Mutating a minibinder against a DUF4280 domain-containing protein

The target is a bacterial DUF4280 domain-containing protein: MGSFILQFGCTILCPHGGVTNVVTTNSRVRVSGSFALLATDTYTITGCPFTTPAGSHPCVTIQWQNEAKRVKVSGNPVLLQTSIGLCKAADGVVQGTALITGVQTRVRGM

The starting minibinder is: SKAEKIAKKYVKDGASAIEVAAAVLDELGDNYTKSSDKAMRRVVKENGKSDVDAIEVEPAADDSSS

A model of the two together, with the target as the first chain:
């Protein structure tokens, strides 16, 4: 059983509650009425409150892993509910993995 | 048609509806037309994958292949 494809409008949070804004480049393929998200789109986290004793250290970007292997749009893999989003601070430090909710439940990919 | 041939190839390989749609789009690129879209969907539905109705593919500016 394949994994659901992530679509524009789903909710992607960092482990600390920051909200991800997506700028999609996919204008060709929709799943359940919304554009499918690609691993190569821009994912920017805002509102992450993570701090350390040394100061504020928010997650700002996501680097994806375990993208779809068989489904691509213009050579770019789509993201699945099972994909792993490494949440990175501005200095590139990985601070956890993204939490994904609100994924459409009609279209699966691998 | 090219779209039909590509779709049939991927369906025979056990591809899901989205995999077939994406493959036809990627192989045709700017040659993906409304006719290509219709042919792909026909093949996918004939093979019992009606979830293709939840998938929309934007055709190239040329929406006629006849």
């Amino acid at each position: 059983m394949g994994s659901f494809i992530l679509q524009f409008g789903c909710t992607i949070l960092c482990p600390h509650g920051g909200v991800t804004n997506v700028v999609t480049t996919n204008s060709r393929v929709r799943v359940s009425g919304s554009f499918a998200l690609l691993a190569t789109d821009t994912y920017t986290i805002t509102g992450c409150p993570f701090t350390t004793p040394a100061g504020s250290h928010p997650c700002v970007t996501i680097q994806w892993q375990n993208e779809a292997k068989r489904v691509k749009v213009s050579g770019n893999p789509v993201l699945l509910q099972t994909s792993i989003g490494l949440c990175k601070a501005a200095d590139g430090v990985v601070q956890g993995t993204a939490l994904i909710t609100g994924v459409q439940t009609r279209v699966r990919g691998m | 048609s090219k779209a039909e041939k590509i779709a049939k190839k991927y369906v025979k390989d056990g591809a899901s509806a989205i995999e077939v749609a994406a493959a036809v789009l990627d192989e045709l690129g700017d040659n993906y037309t409304k006719s290509s879209d219709k042919a792909m969907r026909r093949v996918v539905k004939e093979n019992g994958k009606s979830d293709v109705d939840a998938i929309e593919v934007e055709p190239a500016a040329d929406d006629s292949s006849s």

All structures and binding outcomes here come from computed predictions, not measurements.

1. Asp26→Gln + Ile55→Ala lowers predicted affinity relative to the starting design, our first parent sequence. In the parent, Asp26 on binder helix 2 hydrogen-bonds to the backbone of target Ser74, and Ile55 on the binder's strand rests against target Val107. The variant cannot be placed reliably on the target. Alanine probably gives up useful hydrophobic contact, but the change at 26 could also be responsible.

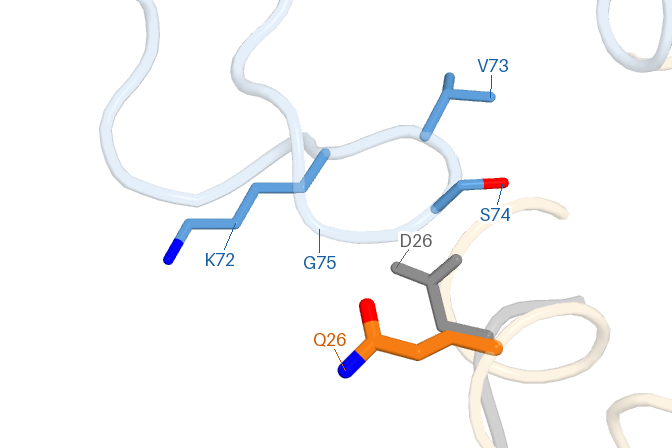
Asp26→Gln overlaid on the parent pose near target Lys72, Val73 and Ser74, with the old side chain gray, the new one orange and target residues blue. Only one of the repeated predictions is pictured each time, with dashes for its possible hydrogen bonds; some don't hold up in repeat predictions, and the text doesn't count them.

2. With Ala15→Lys + Ala22→Arg, predicted affinity is about unchanged. Binder Ala15, in a loop, only grazes target Arg70, and Ala22 on helix 2 grazes target Val71 and Lys72. The variant docks differently: Lys15 finds no lasting partner, while Arg22 hydrogen-bonds to the backbone of target Ser3. The two long cationic side chains bring a new arrangement with no advantage, so the parent sequence stays.

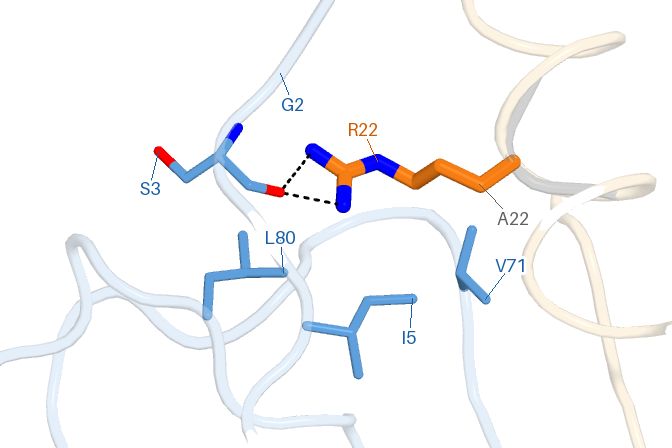
Ala22→Arg near target Ser3, Ile5 and Val71, with the parent overlaid on the variant's pose.

3. Ile18→Arg makes predicted affinity fall. From binder helix 2, Ile18 sits against a hydrophobic patch formed by target Ile5, Val71 and Val107. With arginine there, no dependable pose emerges. The likely problem is that these nonpolar side chains cannot compensate a charged group for the water it would have to shed.

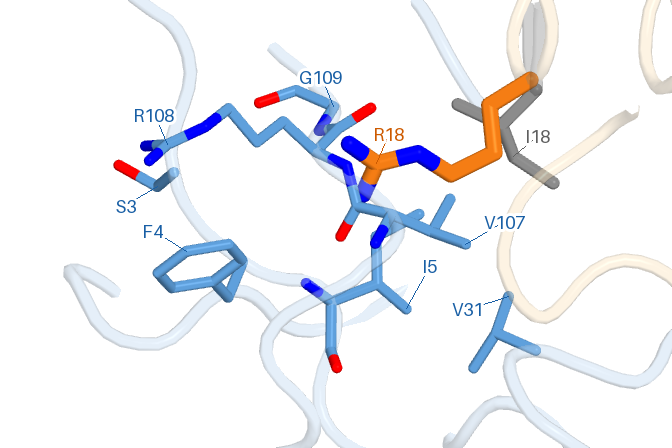
Ile18→Arg overlaid on the parent pose near target Ile5, Val31 and Val107.

4. For Ala22→Gln + Glu58→Tyr, predicted affinity drops. Binder Glu58, just past the strand, lies against target Arg28 and hydrogen-bonds with it backbone to backbone, while binder Ala22 hardly reaches the target. The variant's placement is too uncertain to read contacts from. Glutamine may crowd the helix face, or tyrosine may suit the arginine-rich surroundings less well than an acid does.

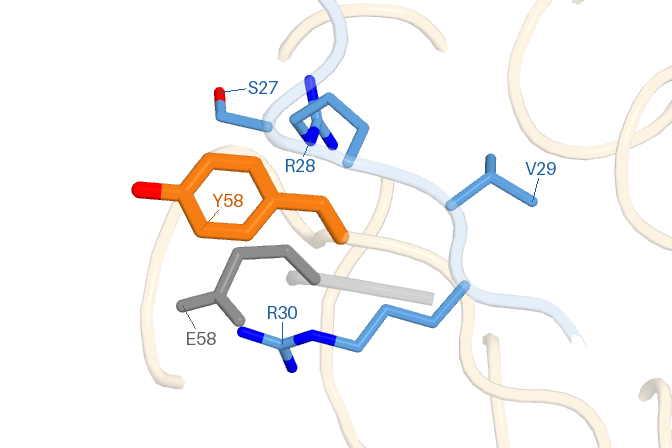
Glu58→Tyr overlaid on the parent pose beside target Ser27, Arg28 and Arg30.

5. Ile18→Gln also reduces predicted affinity. Where the parent has isoleucine nestled against target Ile5, Val71 and Val107, the variant has no well-defined binding position. Glutamine is polar but neutral, so charge alone cannot explain both this result and the arginine one. The simpler inference is that this patch prefers a hydrophobic partner.

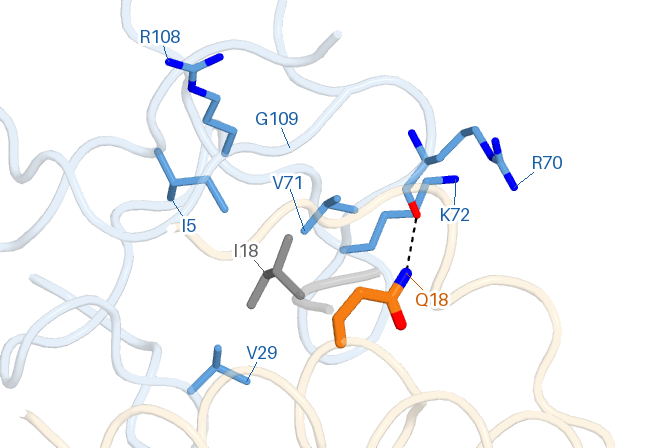
Ile18→Gln with target Ile5, Val29, Val71 and Lys72.

6. Ile18→His + Leu25→Gln leaves predicted affinity roughly level, with the binder in a different pose. His18 keeps contact with target Val71 but trades Ile5 and Val107 for Lys72, whose backbone it hydrogen-bonds. Further along helix 2, position 25 leaves target Arg28, and the glutamine bonds to the backbone of target Arg30 and touches Val107. These contacts may make up for the missing isoleucine, but neither mutation is carried forward.

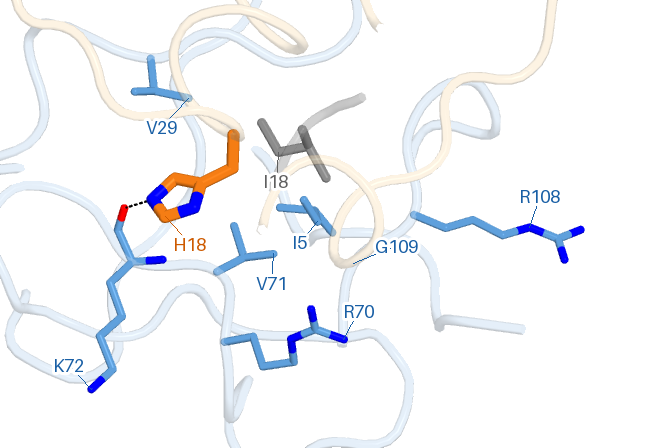
Ile18→His with target Ile5, Val71 and Lys72.

7. After Ala15→Glu, predicted affinity stays about where it was. The alanine only brushes target Arg70, whereas the glutamate lies along it and forms a salt bridge. That looks attractive, but binder Asp13 and Glu19 already pair with this arginine in the parent, so another acid may have little to add. Ala15 is retained.

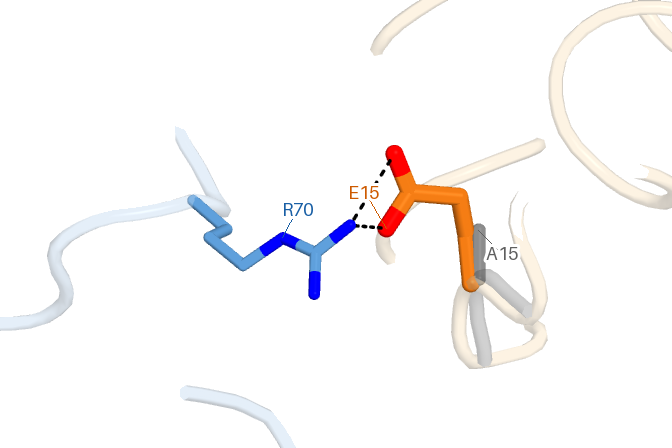
Ala15→Glu beside target Arg70.

8. Leu25→Glu makes no clear difference to predicted affinity. Like the leucine, the glutamate rests against target Arg28, and it adds a salt bridge to it. Surface ion pairs often gain little overall because both partners are already well solvated by water, which may be the case here. The parent sequence is unchanged.

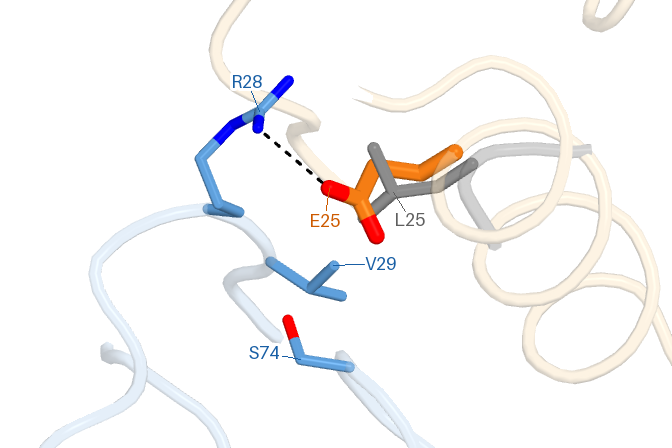
Leu25→Glu with target Arg28, Val29 and Ser74.

9. With Gly29→Tyr, predicted affinity again holds steady. The glycine, in the loop after binder helix 2, makes only glancing contact with target Arg28. The variant adopts another pose, in which the backbone of Tyr29 hydrogen-bonds to target Arg106. The aromatic ring itself shows no steady packing on the target, and the mutation is not kept.

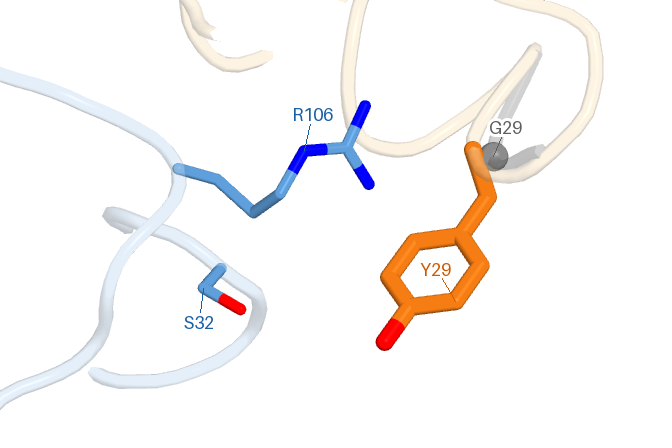
Gly29→Tyr near target Ser32 and Arg106, with the parent overlaid on the variant's pose.

10. Leu25→Thr raises predicted affinity sharply. Threonine leans on target Arg28 just as leucine does, and the contact changes are elsewhere. The backbones of binder Gly29 and Asp13 gain hydrogen bonds to target Arg28 and Arg70, respectively, and the salt bridge to target Arg30 passes from binder Glu56 to Glu58. Perhaps a short polar side chain lets the binder settle around Arg28 in a way the longer leucine and glutamate do not. This variant becomes the parent sequence.

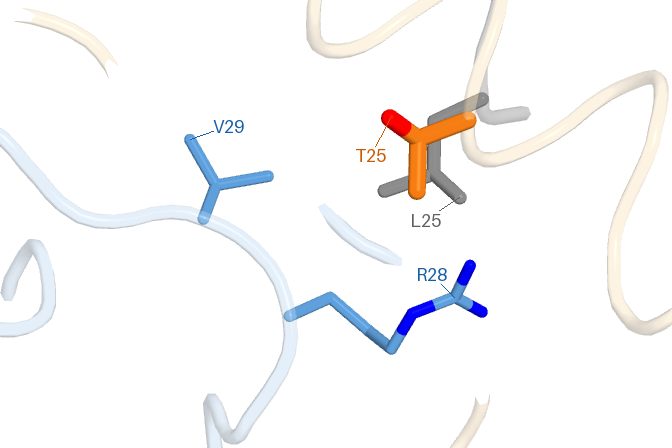
Leu25→Thr beside target Arg28 and Val29.

11. Add Val11→Ile + Ala22→Val, and predicted affinity rises further. Position 11, on binder helix 1, has no persistent target contact with either residue. Position 22 still touches lightly, now at target Arg28, Val29 and Lys72. Around target Arg28, binder Thr25 switches from packing to a hydrogen bond, Asp26 leaves target Ser74 to form a salt bridge, and Gly29 loses its backbone bond. Binder Glu56 also regains its bridge to target Arg30. The extra bulk may adjust how the helices sit, though neither mutation can be credited alone. Both join Thr25 in the parent sequence.

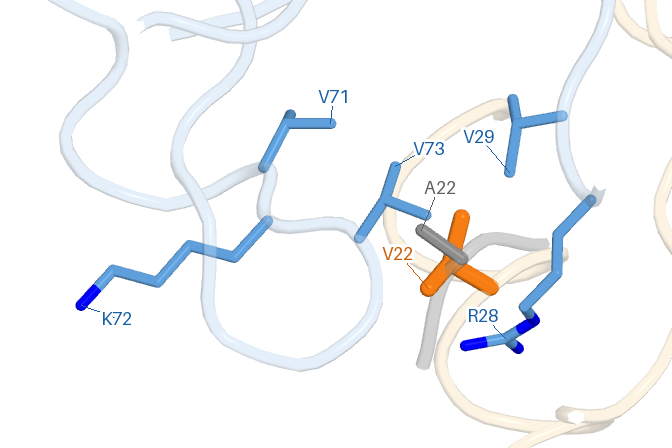
Ala22→Val among target Arg28, Val29, Val71 and Lys72.

12. Ala54→Thr sends predicted affinity steeply down. This residue sits on binder helix 4, just before the strand, and both versions share a backbone hydrogen bond with target Ser32 and contact target Arg106. Binder Val22 even gains packing against target Val29. The contacts do not explain the loss, though a β-branched side chain may fit this helical position poorly.

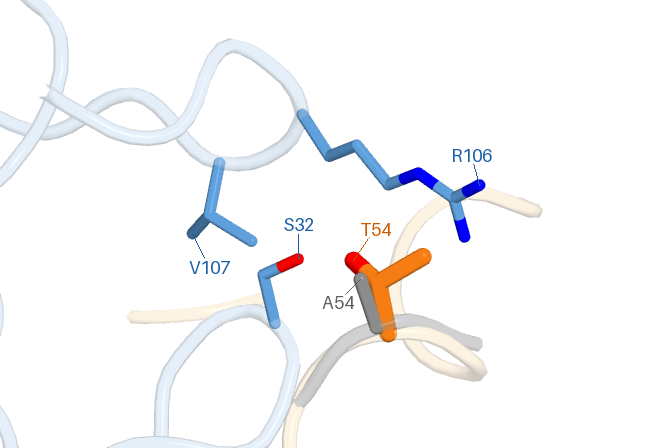
Ala54→Thr with target Ser32, Arg106 and Val107.

13. Glu56→Tyr produces a large fall in predicted affinity. On the binder's strand, tyrosine preserves the backbone pairing and side-chain packing with target Arg30 but cannot replace the salt bridge. The bridge from binder Asp13 to target Arg70 also goes, as does the contact of binder Ala60 with target Arg28. This suggests that an acid at 56 supplies something that packing alone does not.

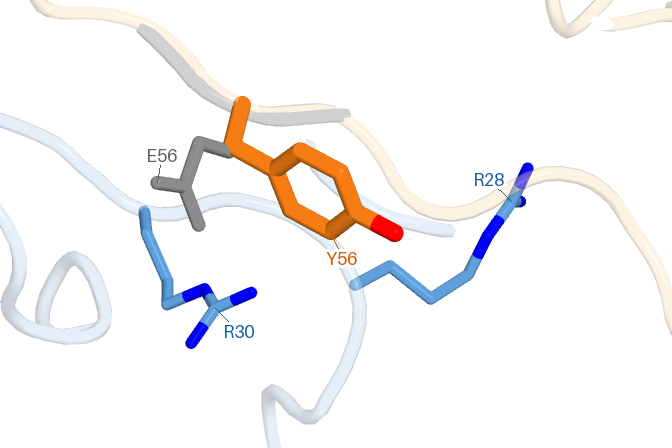
Glu56→Tyr beside target Arg28 and Arg30.

14. With Thr25→Val + Val57→Ile, predicted affinity falls a long way. Valine has roughly threonine's shape but no hydroxyl, and the hydrogen bond to target Arg28 gives way to a faint touch. On the strand, Ile57 contacts target Val29 as Val57 does. Binder Asp26 loses its bridge to target Arg28 and Asp13 its bonds to target Arg70, although Glu58 gains contacts with target Ser27, Arg28 and Arg30. The missing hydroxyl is a plausible cause, but the added bulk at 57 cannot be excluded.

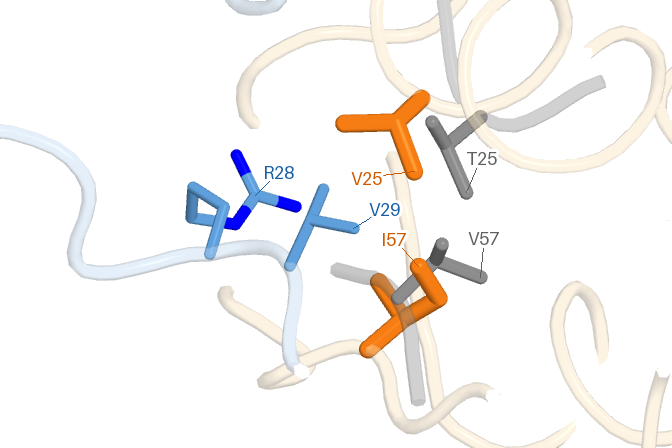
Thr25→Val + Val57→Ile with target Arg28 and Val29.

15. Ala15→Pro + Asp26→Ser cuts predicted affinity heavily. Neither new residue keeps hold of the target, so the salt bridge from position 26 to target Arg28 disappears. Binder Thr25 also loses its bond to that arginine, Asp13 its bridge to target Arg70, and Val57 its packing with target Val29, while Glu58 gains contact with target Arg28. Removing the acid may unravel the polar network, and proline may distort the loop before helix 2. This variant cannot separate the two effects.

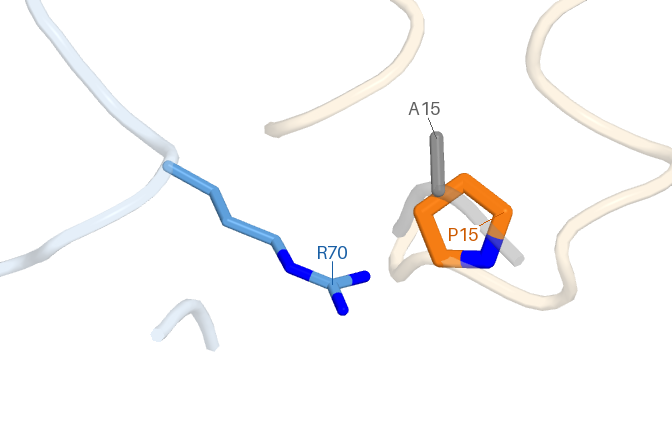
Ala15→Pro near target Arg70.

16. For Val22→Thr + Arg42→Lys, the result is a steep drop in predicted affinity. The binder shifts pose, taking position 22 from the edge of target Arg28, Val29 and Lys72 to light contact with target Ser3, Ile5, Val71 and Leu80. Position 42, on binder helix 3, has no regular target partner before or after. A hydroxyl at 22 may disfavor the parent's seating, though an indirect effect of the lysine is possible too.

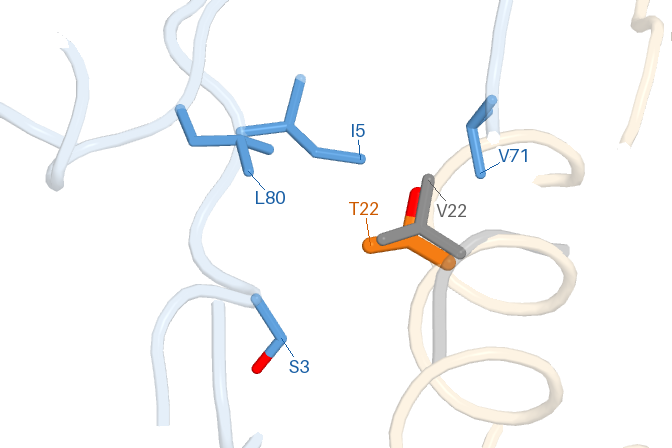
Val22→Thr near target Ser3, Ile5, Val71 and Leu80, with the parent overlaid on the variant's pose.

17. Ile55→Val + Glu56→Leu lowers predicted affinity greatly, and the variant has no trustworthy pose. Both mutations lie on the binder's strand. One shortens the side chain that meets target Val107, and the other removes the charge that pairs with target Arg30. The result agrees with Glu56→Tyr in pointing to the acid, but reduced packing at 55 may contribute.

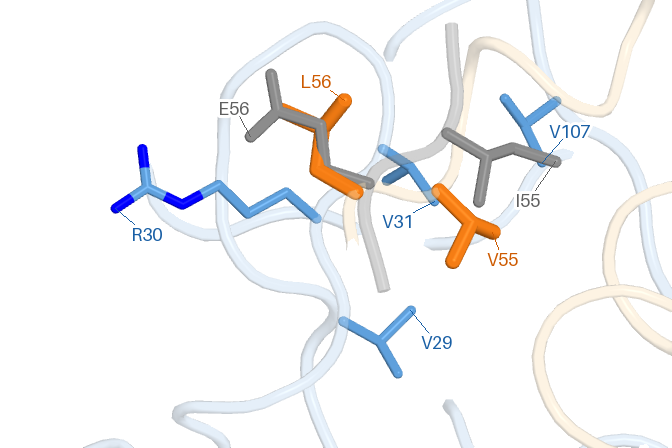
Ile55→Val + Glu56→Leu overlaid on the parent pose near target Val29, Arg30, Val31 and Val107.

18. With Val57→Asp, predicted affinity falls sharply. The aspartate still touches target Val29 and adds packing and a salt bridge with target Arg28. However, that arginine loses its hydrogen bond to binder Thr25, its backbone pairing with Glu58 and its contact with Ala60. The new ion pair seems to displace more useful interactions, while also putting a charge against a hydrophobic valine.

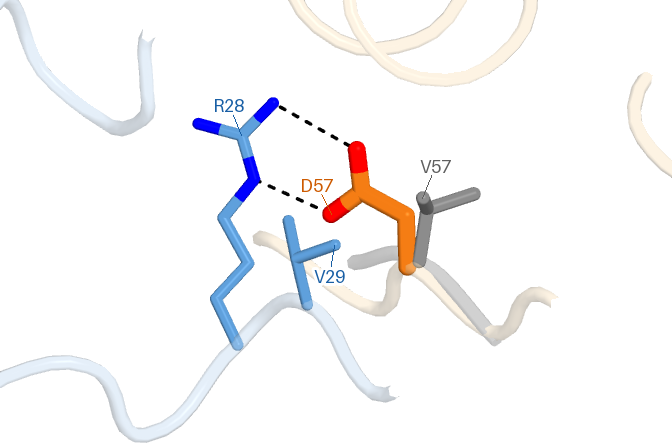
Val57→Asp beside target Arg28 and Val29.

19. Asp13→Glu leaves predicted affinity essentially the same. On binder helix 1, Asp13 has both a backbone hydrogen bond and a salt bridge to target Arg70, while the longer glutamate has no stable target contact. Those bonds therefore appear dispensable, and their loss probably does not account for the falls in variants 13 to 15. The parent sequence keeps Asp13.

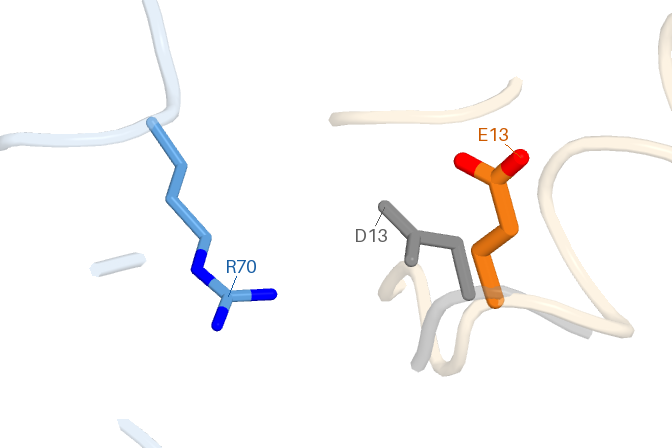
Asp13→Glu near target Arg70.

The best design overall is variant 11, which carries Val11→Ile + Ala22→Val + Leu25→Thr. It has a confidently modelled interface and far higher predicted affinity than the starting design.

Its sequence is: SKAEKIAKKYIKDGASAIEVAVAVTDELGDNYTKSSDKAMRRVVKENGKSDVDAIEVEPAADDSSS

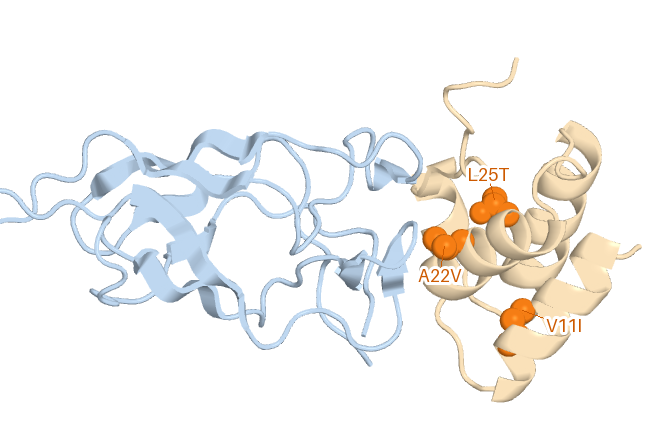
The whole final complex, with the target pale blue, the binder pale orange, and binder side chains Ile11, Val22 and Thr25 as orange spheres.

For this target, the predictions favor a binder that pairs its backbone with the target's Arg28 to Ser32 segment, here through binder positions 54, 56 and 58. Along that stretch they favor a small alanine at 54, an acid at 56 facing target Arg30, and hydrophobic side chains at 55 and 57 against target Val107 and Val29.

On binder helix 2, they favor a hydrophobic residue at 18 for the target's Ile5, Val71 and Val107 patch, and a short, hydroxyl-bearing threonine at 25 beside an acid at 26, both engaging target Arg28. Threonine is the clearest single gain, whereas Asp26, Ile55 and the Ile11 and Val22 pair are supported only by double mutations. Binder Glu19 pairs with target Arg70 but is never varied.

The predictions argue against arginine or glutamine at binder position 18, threonine at 54, removing the acid at 56 and introducing one at 57. They also give no reward for simply adding salt bridges to the target's arginines: the extra ones from binder positions 15 and 25 leave predicted affinity flat, and the one from 57 comes with a large fall.